Changing a minibinder against a Rhodococcus HNH endonuclease motif protein

The surface covered by this 66-residue minibinder spanned helices, strands and loops of its target, an HNH endonuclease signature motif containing protein from Rhodococcus, possibly represented here by a single domain. Nothing was measured in a lab: structures and outcomes alike were computed predictions.

Target sequence: MTRISTVEDRFFDKLSESSTGCWRWIARRDRDGYGQFRVNRRTVVAHRWAYEFLVGEIPEGLVLDHLCRERSCVNPFHLDPVTVAENVRRAQRPDLLTHCANRHPWTPESLYLPPRGGRVCRLCNRRRRGRQAAPS

Starting binder: QRSKIILRFLDKLTERVRKGEIDEFFLQSVRNAYEFARRKGLISDEEFQEIIKEYQERYDEEMRNR

The target's surface included E8, D9, F12, D13, F53, L54 and V55 in helices, L15, S16, E17 and W23 in strands, and P76 and F77 in a loop. The starting binder, the first lead, could not be placed reliably on the target.

Trial 1 made E21V in a binder loop. In a word, the predicted effect was neutral. The valine formed no lasting contact with the target, so removing this charge apparently offered no foothold. The change was dropped.

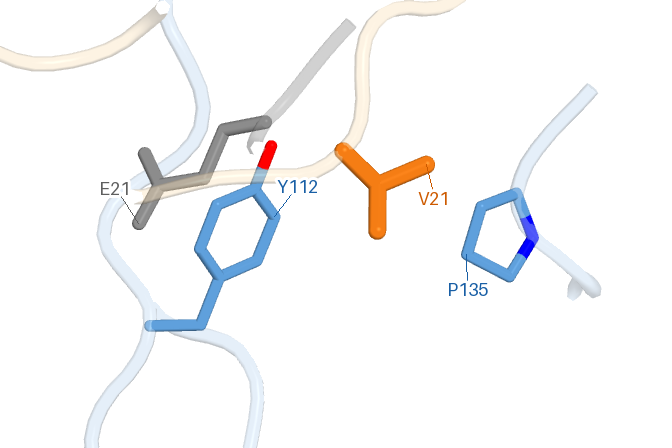
E21V with the old binder overlaid on the new pose near target Y112 and P135, showing the old side chain in gray, the new in orange and target residues in blue. Dashes in these pictures mark polar contacts in a single prediction; the description keeps to bonds found in a majority of the models.

Trial 2 made I5F/F36Y, in the binder's first and second helices, and was predicted to strengthen binding greatly. Where there had been no dependable pose, binder F5 now lay against target F12, L15, S16, E17 and W23. Binder Y36 rested on target E8, F12 and F53 and hydrogen-bonded to D9. A broad ring plausibly suited the first patch, and a ring with a hydroxyl the mixed aromatic and acidic second one, though neither change could be credited alone. This became the current lead.

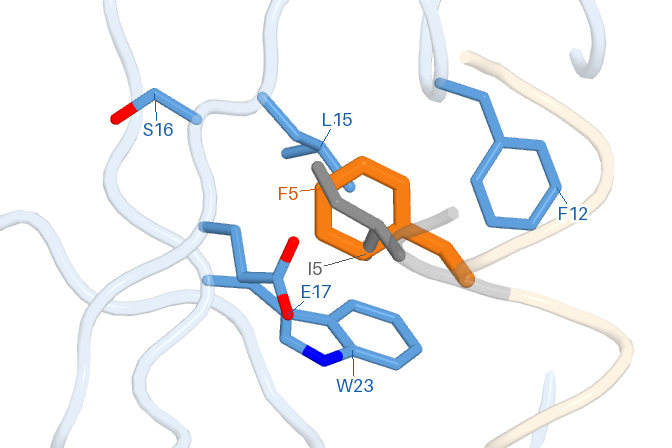
I5F with target F12, L15, S16, E17 and W23.

Trial 3 made G20F/A33Y. With these changes, the modelled interaction was severely undermined, and no reliable pose remained. Binder G20, in a loop, had made no steady contact, while A33 in the second helix had just grazed target L54. Tyrosine may have been too bulky there, or the loop may have needed glycine's flexibility. Both were discarded.

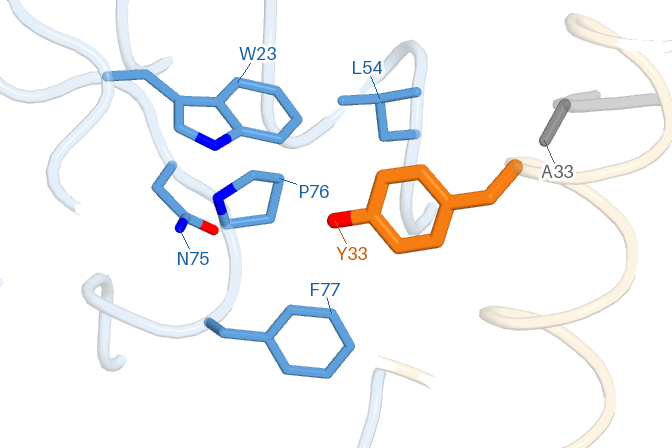
A33Y with target W23, L54, N75, P76 and F77.

Trial 4 made L13W/D23E, and the one-word prediction was worse. In the binder's first helix, tryptophan sat against target F77 as leucine had. Binder loop residue D23 had lain against target R116 in a salt bridge, whereas E23 touched and hydrogen-bonded to Y112. The pose shifted: binder F9 and S29 gained contacts with target V55, but S29 and N32 lost backbone hydrogen bonds to target L54 and F53, respectively, and N32 came off L54. Either longer side chain could have displaced the binder, and the current lead stood.

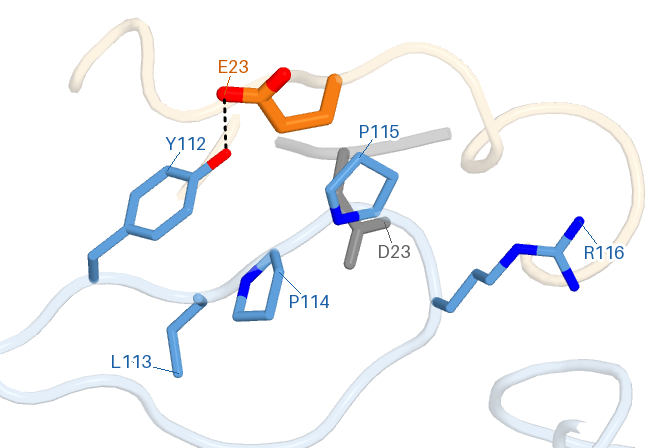
D23E with target Y112, L113, P114, P115 and R116.

Trial 5 made R16M/A33L, for which the calculations predicted much weaker binding. Binder R16, in the first helix, had leaned on target F77 and P115, and the variant had no trustworthy pose. Crowding at position 33 was again a possible cause, as was losing an arginine beside an aromatic ring. Neither change was kept.

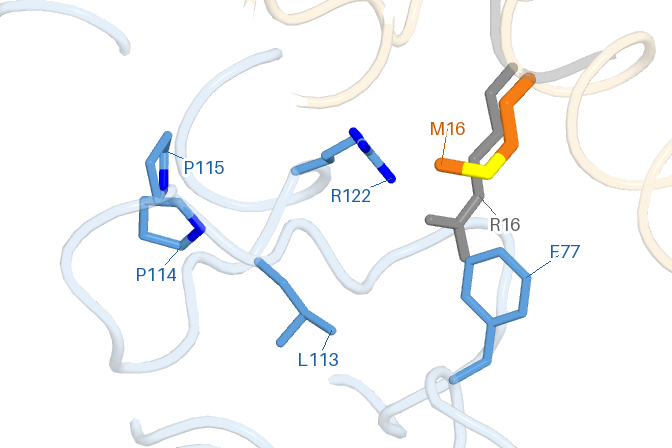
R16M with target F77, L113, P114, P115 and R122.

Trial 6 made E21D/S29Y, which badly undermined the predicted interaction and left the pose uncertain. Binder E21 had only brushed target Y112, L113 and P115, but S29 in the second helix had hydrogen-bonded to the backbone of target L54. Tyrosine probably could not fit so near the backbone, although the trial did not separate the changes. The pair was set aside.

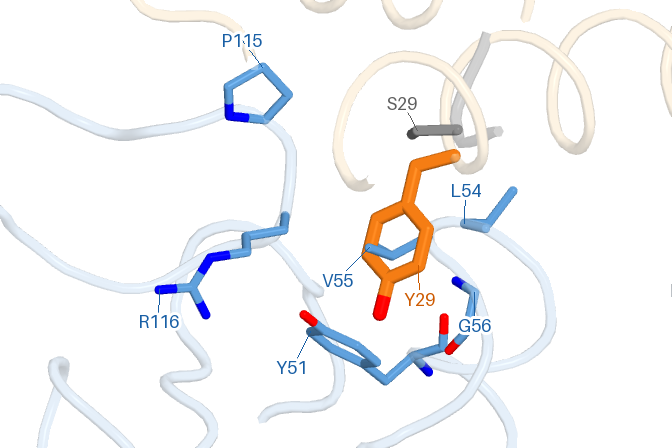
S29Y overlaid on the earlier design's pose, with target Y51, L54, V55, G56, P115 and R116.

Trial 7 made F9N alone, and the predicted verdict was far worse. Binder F9, in the first helix, had nestled among target W23, L54, P76 and F77. With asparagine, the binder had no dependable placement. A small polar amide presumably could not replace a ring in this hydrophobic patch, so F9 stayed.

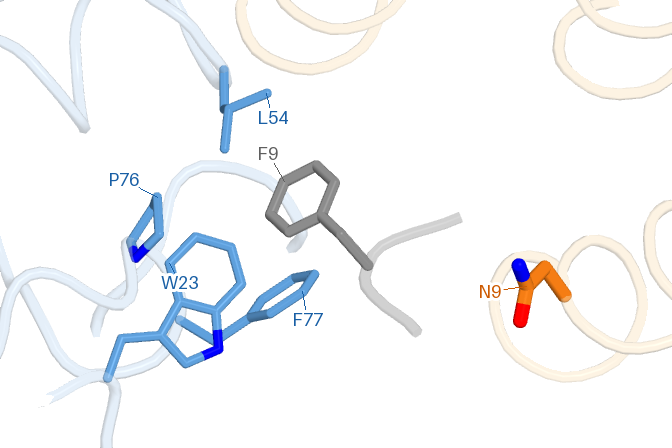
F9N overlaid on the earlier design's pose, with target W23, L54, P76 and F77.

Trial 8 made E21L and was predicted to leave binding about the same. Of the glutamate's glancing contacts, leucine kept only target L113. Binder S29 gained packing on target V55, while N32 lost its hydrogen bond to the target F53 backbone and K40 its packing on target D9. Position 21 seemed peripheral, and the change was not kept.

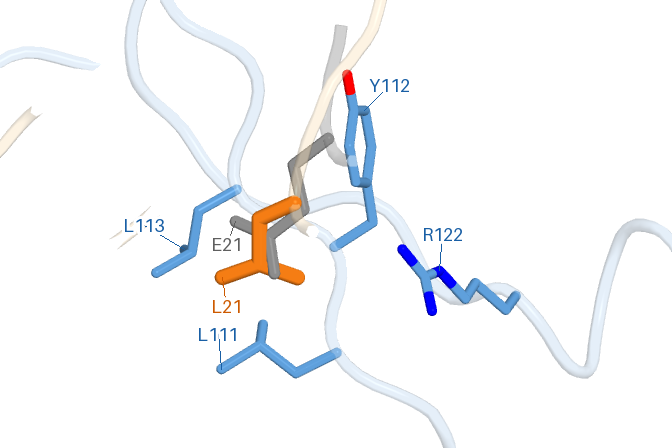
E21L with target L111, Y112, L113 and R122.

Trial 9 made F25V in the binder's second helix, and the modelled interaction was reinforced. Phenylalanine had rested on target R116, whereas valine only skimmed Y51 and V55. Binder S29 gained packing on target V55 and N32 lost its bond to the target F53 backbone, but both shifts had also accompanied the neutral E21L. The smaller side chain may have let the helix settle, though the contacts did not establish why. This became the current lead.

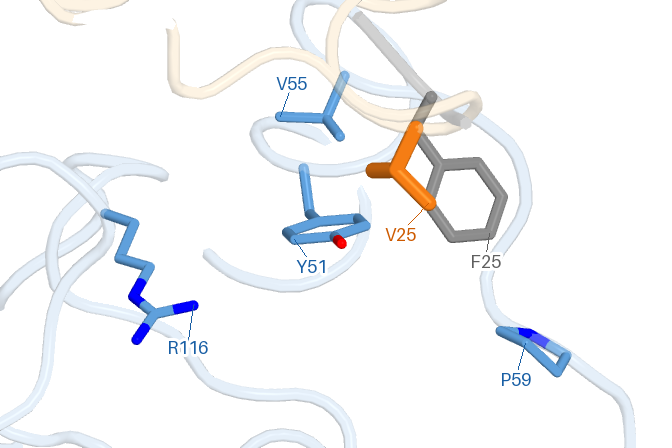
F25V with target Y51, V55, P59 and R116.

Trial 10 made F9I/L13A. The prediction, in short, was much worse, with no reliable pose. Binder F9 had filled the patch around target W23, and both it and L13 had touched target F77. Shrinking both probably removed too much nonpolar surface from the first helix. The current lead was retained.

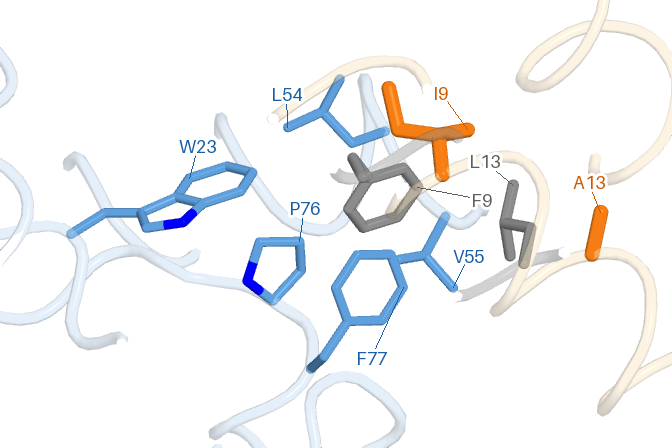
F9I/L13A with target W23, L54, V55, P76 and F77.

Trial 11 made F9M/S29Y and was expected to weaken binding sharply. Binder M9 still reached target W23 and L54 but not P76 or F77. Binder Y29 lay against target L54, V55 and F77, without serine's hydrogen bonds to the L54 and V55 backbone. Binder K4 also lost its salt bridge to target E17. The new packing seemed a poor exchange, though blame could not be divided. Both changes were dropped.

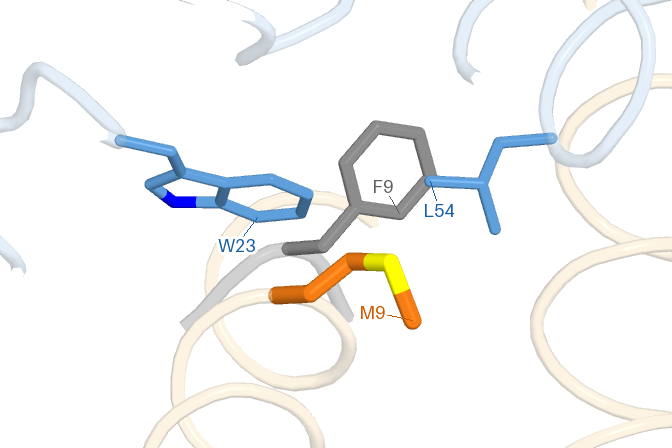
F9M with the old binder overlaid on the new pose, beside target W23 and L54.

Trial 12 made K4R in the binder's first helix, leaving the predicted interaction essentially undisturbed. Lysine's salt bridge with target E17 gave way to a faint touch from arginine. That bridge was perhaps dispensable because binder R8 also paired with E17. The current lead did not change.

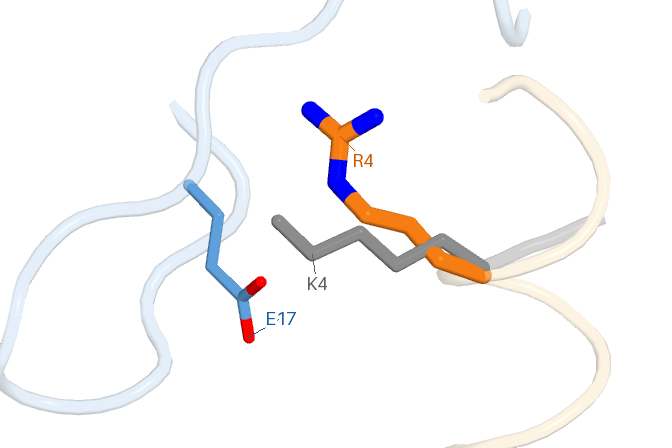
K4R with target E17.

Trial 13 made F5L/R8K in the same helix, and the computed result was worse. Binder L5 kept target F12, L15, E17 and W23 but missed S16, while K8 preserved the salt bridge to target E17. Binder K4 lost its own bridge, and binder R2 came near the like-charged target R3. Thinner coverage by leucine was a plausible but unisolated cause. Neither change was kept.

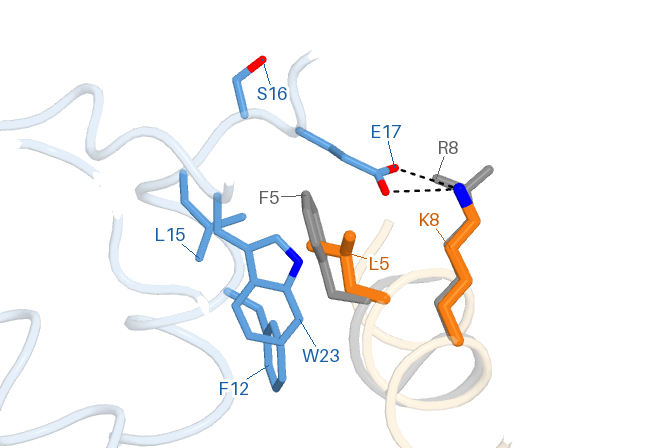
F5L/R8K with target F12, L15, S16, E17 and W23.

Trial 14 made A33V alone and was predicted to weaken binding greatly. Valine pressed on target L54, which alanine had hardly touched. Binder S29 and N32 both lost hydrogen bonds to the target V55 backbone, and N32 left L54. Even this modest bulk seemed to wedge the helix away, consistent with the tyrosine and leucine trials. A33 stayed.

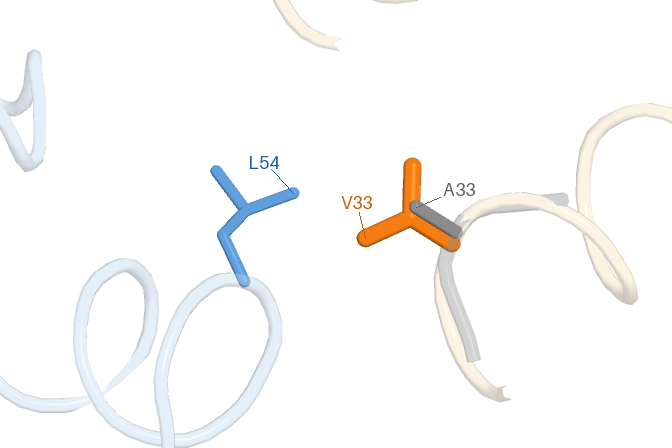
A33V with the old binder overlaid on the new pose, beside target L54.

Trial 15 made K4R/F26I, and the modelled interaction was strengthened. Binder R4 again traded a salt bridge for a light touch on target E17, and R8 gained packing on E17. Position 26, in the binder's second helix, made no steady target contact before or after. Since K4R alone had been neutral, F26I probably mattered, by itself or in combination, but the contacts did not show how. Both entered the current lead.

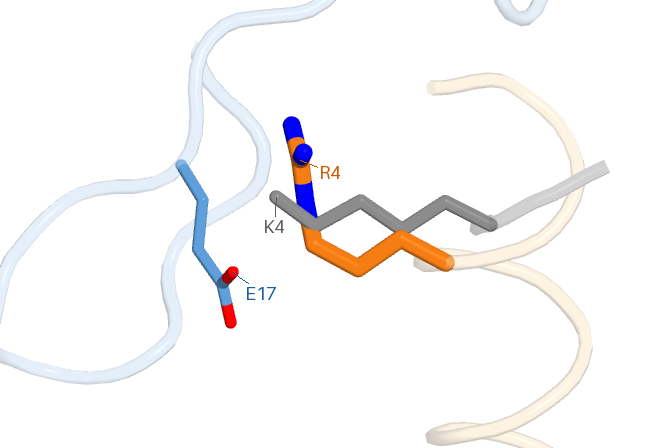
K4R with target E17.

Trial 16 made I26M, and the prediction came out neutral. Neither side chain held a contact with the target, which suggested some latitude at this binder position. I26 was retained.

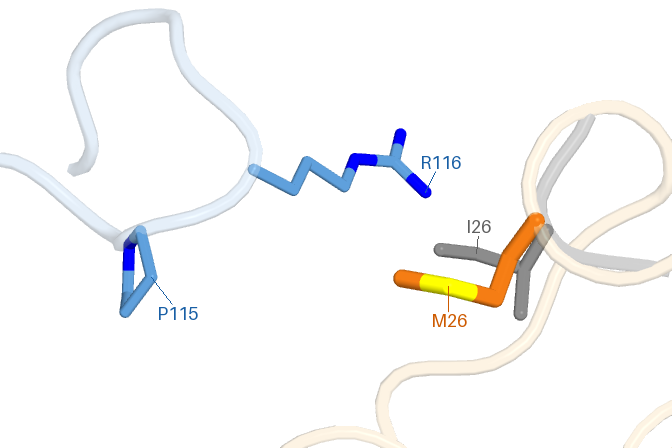
I26M with target P115 and R116.

The best design came from trial 15 and carried K4R/I5F/F25V/F26I/F36Y. It was predicted to bind far better than the start, with a confidently modelled interface.

Final binder: QRSRFILRFLDKLTERVRKGEIDEVILQSVRNAYEYARRKGLISDEEFQEIIKEYQERYDEEMRNR

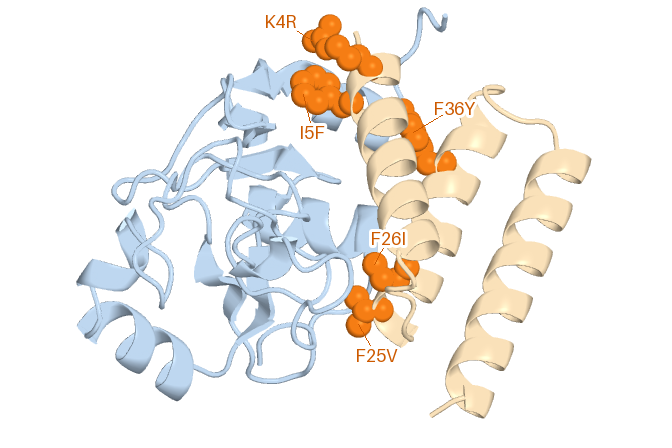
The whole final complex, with the target pale blue, the binder pale orange and side chains that differ from the start as orange spheres.

For this target, the predictions favored aromatic rings at binder positions 5, 9 and 36: F5 over target F12, L15 and W23, F9 among target W23, L54, P76 and F77, and Y36 on target F12 and F53, hydrogen-bonded to D9. Of these, only F9 was tested alone. Binder K12, L13 and R16 covered target F77. Positive side chains met the target's acids, with binder R2 pairing with target D13, R8 with E17, R39 with E8 and K40 with D9, though these bridges were not tested individually.

Along target L54 and V55, the predictions favored a close approach, with alanine at binder position 33, small polar S29 and N32 bonding to the target backbone, and valine over phenylalanine at 25. Binder position 21 tolerated valine or leucine, and 26 isoleucine or methionine. They argued against enlarging binder A33 or giving up the F9 ring and, less firmly because other changes came along, against tyrosine at 29 or leucine at 5.